# An antibody Fv against a DUF192 domain

The antibody covers a mixed patch on a DUF192 domain-containing protein from Candidatus Levybacteria: an exposed, largely hydrophobic strand, an aromatic loop beside it and a basic rim. Every complex here is modeled, and the binding outcomes are predictions from those models, not measurements.

Target: MYNEIMIKNISKNTIISMDFNLLKDFWNKSKGLINSNIPKTIVFYTRFGIHTFGMKYPIDVIVADKKFKVIAISESLKPNRIFLWKKKGNLVIELEKDVILKTQTEINDFLELNL

Starting Fv: VH: QVQLQESGPGLVKPSETLSLTCTVSGGSSSGDFPMDGWIRQPPGKGLEWIGSIFFSGSTYYNPSLKSRVTISVDTSKNQFSLKMNSMTAADTAVYYCARLRAKAESDPELTYPIYFQYWGQGTLVTVSS VL: QSALTQPPSVSGAPGQRVAISCTGSSAINIGINDVHWYQQLPRTAPKLLIYGNSNRASGVPDRFSGSQSGTSASLVITGLQPEDEADYFCQSNDSSLSAMVFGTGTKVTVL

Numbering is sequential along each chain. Antibody residues are marked heavy or light; unmarked residues are the target's. Heavy CDR-H3 runs along R81 to L84, CDR-H2 covers F48 to F53, and light CDR-L1 faces K78 to R81. Each step alters the parent, the best design so far.

## Step 1: heavy F54Y/Y60W, light D34S

Heavy F54 and Y60 rest against H51 and F53, while light D34 forms salt bridges with K78 and R81. The substitutions leave a weaker predicted binder, and the parent stays. Heavy Y54 keeps its partners, heavy W60 trades H51 for K31, and light S34 manages only a hydrogen bond to R81. Losing the charge at a basic rim is a plausible cost, though the aromatic changes may contribute.

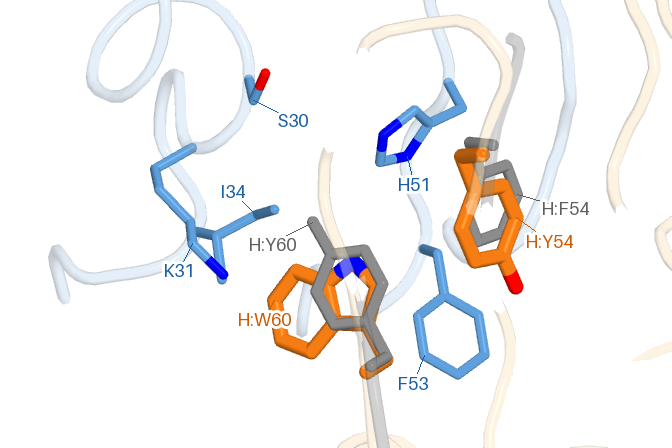
Heavy F54Y/Y60W near K31, H51 and F53, with old side chains gray, new ones orange and target residues blue. Dashes in these pictures mark polar contacts in a single prediction; the text goes by what most predictions agree on, which may be fewer bonds.

## Step 2: heavy Y60D, light I32L/S98A

Heavy Y60 contacts H51 and F53. Light I32 touches P79 and hydrogen-bonds to K78 through backbone, and light S98 grazes F53 and G54. The modeled complex is about as stable as before, so nothing is kept. Heavy D60 retains only F53, light L32 lies against P58 and P79, and light A98 stays peripheral. Light D34 also loses K78, suggesting that this particular salt bridge can be spared.

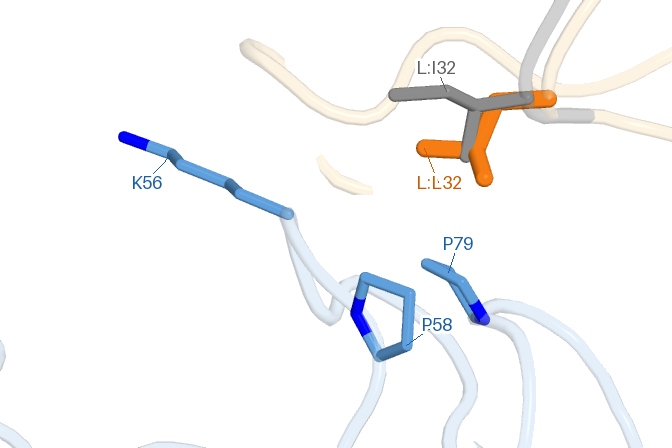
Light I32L beside K56, P58 and P79.

## Step 3: heavy S56P/Y112F

Heavy S56 skims S30 and H51; heavy Y112 makes a main-chain hydrogen bond to I82 and leans on L84. This pair is worth a look, because it improves predicted binding, and it becomes the parent. Heavy P56 reaches F26, while heavy F112 keeps the hydrogen bond and adds packing against I82. Heavy F33 picks up G49 and I82 as heavy F55 withdraws from them. Dropping a hydroxyl may suit this greasy strand, but neither substitution is tested alone.

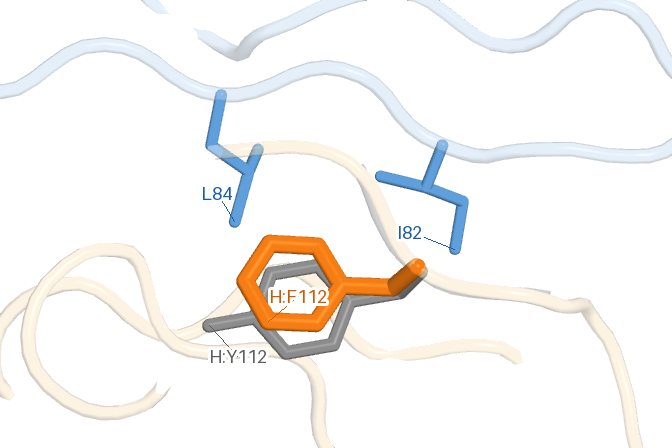
Heavy Y112F beside I82 and L84.

## Step 4: heavy P56W/T111F, light N93L

Heavy P56 touches F26, heavy T111 sits against L77 and F83, and light N93 meets N80. The result is a much weaker predicted binder, which is discarded. Heavy W56 spreads across F26 and F48 to H51, heavy F111 exchanges L77 for S74, and light L93 adds F53. Meanwhile heavy F33 loses F48, G49 and I82. The new bulk may displace existing packing, though no single culprit emerges.

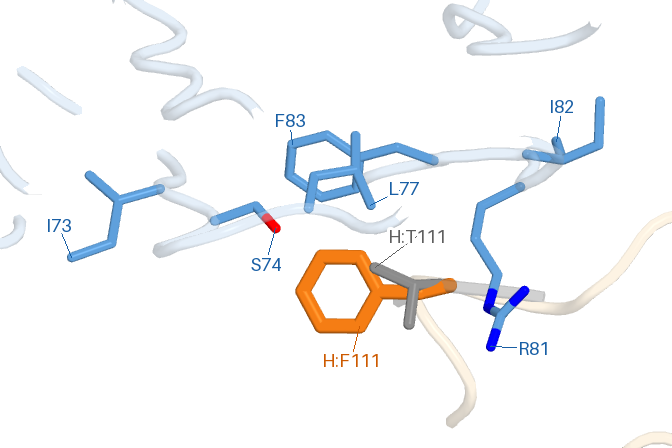
Heavy T111F near S74, L77 and F83.

## Step 5: heavy F33L/L110E, light D34Y

Heavy F33 contacts F48, G49, I82 and L84. Heavy L110 lies against F83 and L84, bonding to the latter's backbone, and light D34 pairs with K78 and R81. The combination destabilizes the modeled complex and is dropped. Heavy L33 loses I82, heavy E110 keeps only the backbone bond, and light Y34 merely rests against R81. Heavy T111 and P113 lose their packing too. Removing the light-chain acid is again a suspect.

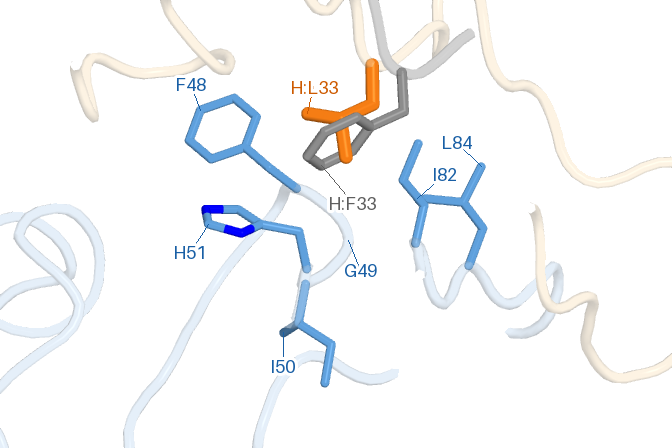
Heavy F33L near F48, G49, I82 and L84.

## Step 6: heavy F55V/L110E

Heavy F55 touches F48 in this parent, and heavy L110 has its F83 and L84 contacts. Predicted binding hardly moves, and the parent stands. Heavy V55 only brushes F48, while heavy E110 again preserves the main-chain bond to L84. Backbone seems to matter more than side chain at heavy 110, which shifts suspicion in step 5 toward heavy F33L or light D34Y.

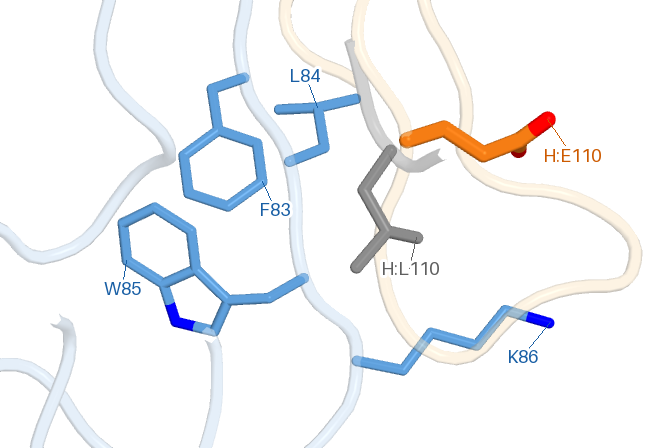
Heavy L110E beside F83, L84 and W85.

## Step 7: heavy F33Y/P56D, light N93F

Heavy F33 lies against F48, G49, I82 and L84, heavy P56 against F26, and light N93 against N80. These changes leave a stronger predicted binder, the new parent. Heavy Y33 keeps F48 and L84, and heavy F55 regains G49, I50 and I82. Heavy D56 hydrogen-bonds to H51, and light F93 adds F53 to its N80 contact. A polar partner for the histidine and a ring against F53 both make chemical sense, but the credit cannot be divided.

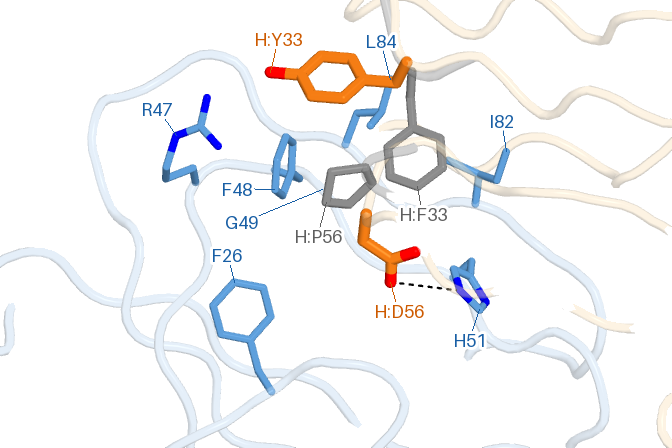
Heavy F33Y/P56D near F48, H51 and L84.

## Step 8: heavy A104K/E109A

Heavy A104 skirts L84 to K86, and heavy E109 lies against A72 and F83. Predicted stability is essentially unchanged, so the parent remains. Heavy K104 finds no lasting partner, while heavy A109 touches F83 and W85. The glutamate's charge appears unnecessary on this nonpolar surface.

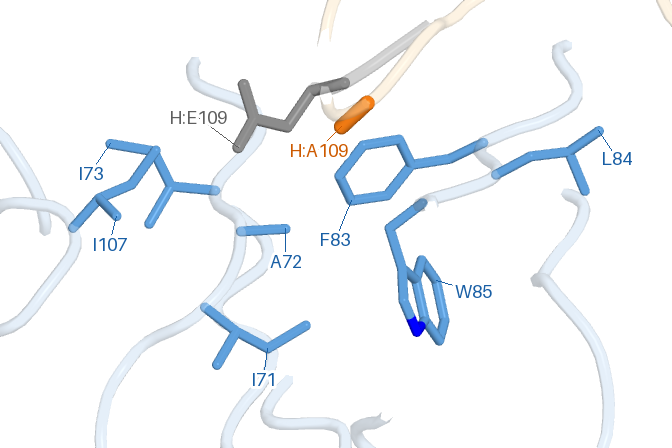
Heavy E109A near A72, F83 and W85.

## Step 9: heavy G57V/E109W

Heavy G57 is in marginal contact with W27; heavy E109 again starts on A72 and F83. This pair doesn't appreciably move predicted binding and is not kept. Heavy V57 has no consistent contact. Heavy W109 extends to W85 and I107 and hydrogen-bonds to the I73 backbone. The contacts don't explain why that larger footprint brings no gain.

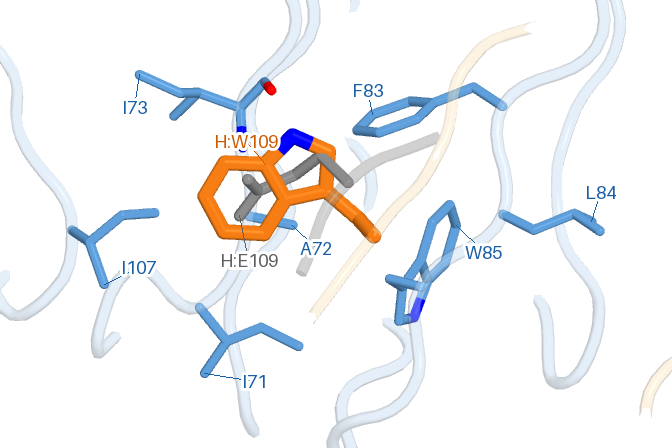
Heavy E109W near A72, I73, F83, W85 and I107.

## Step 10: heavy I114Y, light D34S

Heavy I114 nestles among F53, N80, R81 and I82, with a main-chain hydrogen bond to N80. Light D34 pairs with K78 and R81. The substitutions leave a far weaker predicted binder, and the parent is retained. The pose shifts: heavy Y114 touches only F53 and N80, light S34 disengages, and the backbone bonds to N80, I82 and L84 disappear. Tyrosine is probably too large here, with the lost charge possibly compounding the damage.

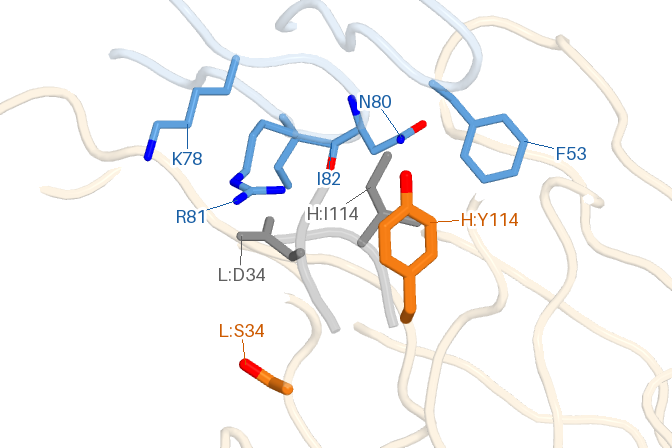
Heavy I114Y and light D34S near F53, K78, N80, R81 and I82.

## Step 11: heavy L100Y, light I32Y

Heavy L100 just reaches I82, and light I32 rests on P79. Together the tyrosines destabilize the modeled complex and are set aside. Heavy Y100 engages I82, light Y32 leaves P79 for P58, and light D34 loses K78. That salt bridge also went in step 2 without a net cost, so leaving P79 or crowding near I82 seems a likelier cause.

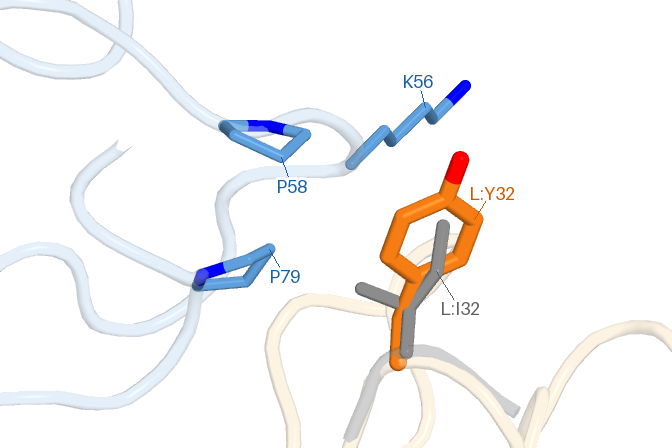
Light I32Y near K56, P58 and P79.

## Step 12: heavy L110M, light A99V

Heavy L110 now contributes only its backbone bond to L84, and light A99 grazes F53. Predicted binding stays about level, and neither change is carried forward. Heavy M110 makes the same bond and light V99 remains marginal. As in step 6, the side chain at heavy 110 seems to matter little.

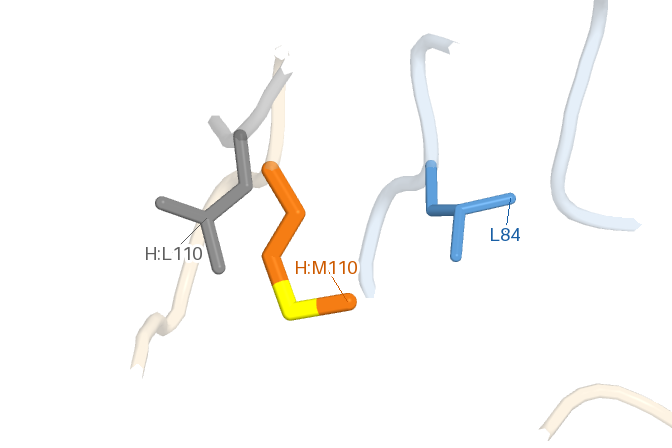
Heavy L110M beside L84.

## Step 13: heavy F54H/G57I, light N33D

Heavy F54 contacts H51 and F53, heavy G57 skims W27, and light N33 hydrogen-bonds to N80. The design comes out a weaker predicted binder, so the parent stays. Heavy H54 and light D33 keep their partners, heavy I57 makes no stable contact, and heavy P113 slips off R81. These contacts explain little. A more polar ring at heavy 54 may be unfavorable, as in step 1, but that change is never isolated.

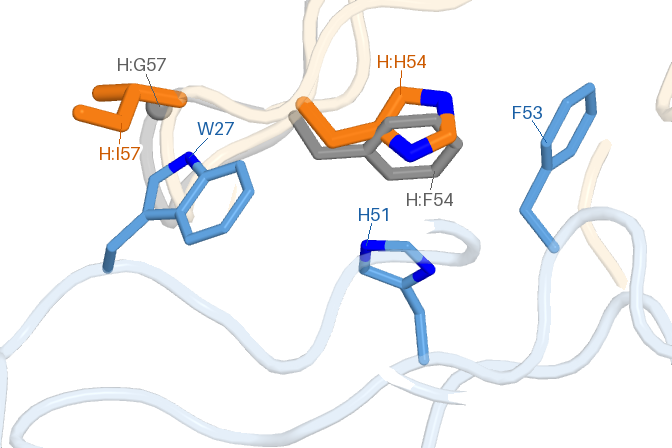
Heavy F54H/G57I near W27, H51 and F53.

## Step 14: heavy G57K/E109T

Heavy G57 borders W27, and heavy E109 lies on A72 and F83. The pair leaves the modeled complex about equally stable and is not adopted. Heavy K57 still only grazes W27, while heavy T109 adds W85. With alanine, tryptophan and threonine all accommodated, heavy 109 looks permissive.

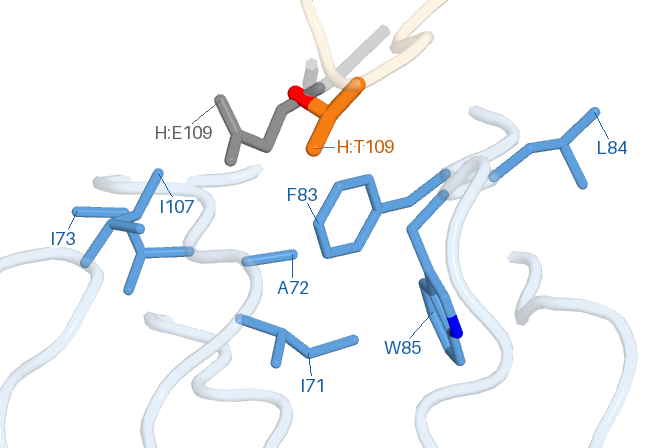
Heavy E109T near A72, F83 and W85.

## Step 15: heavy Y33P/T59S/Y60F

Heavy Y33 contacts F48 and L84, heavy T59 brushes N28 and K31, and heavy Y60 covers K31, H51 and F53. Predicted binding is little changed, and the parent holds. Heavy P33 and S59 lose touch with the target, while heavy F60 keeps H51 and F53. New CDR-H3 contacts with L84 and K86 may compensate, so a ring at heavy 33 is apparently not essential.

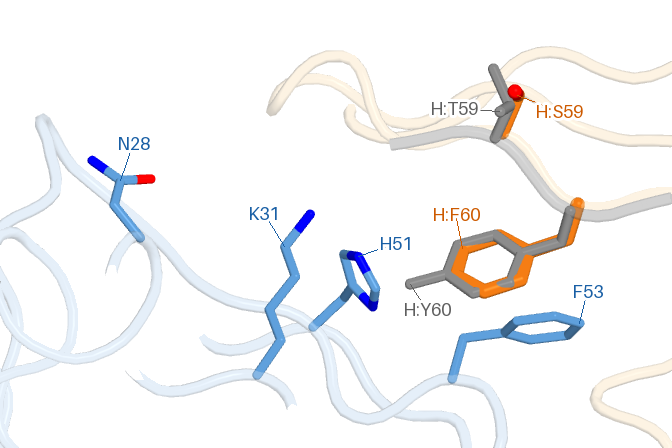
Heavy T59S/Y60F near N28, K31, H51 and F53.

## The resulting design

The best design comes from step 7 and carries heavy F33Y/S56D/Y112F and light N93F relative to the start. Its interface is confidently modeled, and it is predicted to bind better than the starting Fv.

Final Fv: VH: QVQLQESGPGLVKPSETLSLTCTVSGGSSSGDYPMDGWIRQPPGKGLEWIGSIFFDGSTYYNPSLKSRVTISVDTSKNQFSLKMNSMTAADTAVYYCARLRAKAESDPELTFPIYFQYWGQGTLVTVSS VL: QSALTQPPSVSGAPGQRVAISCTGSSAINIGINDVHWYQQLPRTAPKLLIYGNSNRASGVPDRFSGSQSGTSASLVITGLQPEDEADYFCQSFDSSLSAMVFGTGTKVTVL

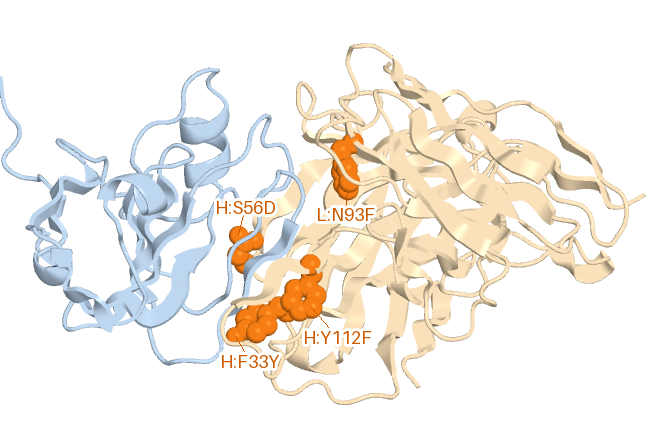
The whole final complex, with the target pale blue, the binder pale orange and side chains that differ from the start as orange spheres.

## What this target wants

The predictions favor a CDR-H3 whose backbone pairs with N80, I82 and L84 through heavy 114, 112 and 110. They favor a compact aliphatic side chain at heavy 114 and phenylalanine at heavy 112, against I82 and L84. Around H51 and F53, the preferred combination has phenylalanine at heavy 54 and light 93, with aspartate at heavy 56 as a hydrogen-bond partner. Light 34 is best left acidic, facing R81 and K78: every design replacing it is predicted to bind more weakly, though always alongside other changes.

Heavy 109 and 110 tolerate varied side chains in the models, and heavy 57 offers no evident gain. The predictions argue against large aromatics at heavy 114 and, less specifically, at heavy 56, 100 and 111 and light 32. Extra contact area appears less valuable than preserving the strand pairing and the packing around it.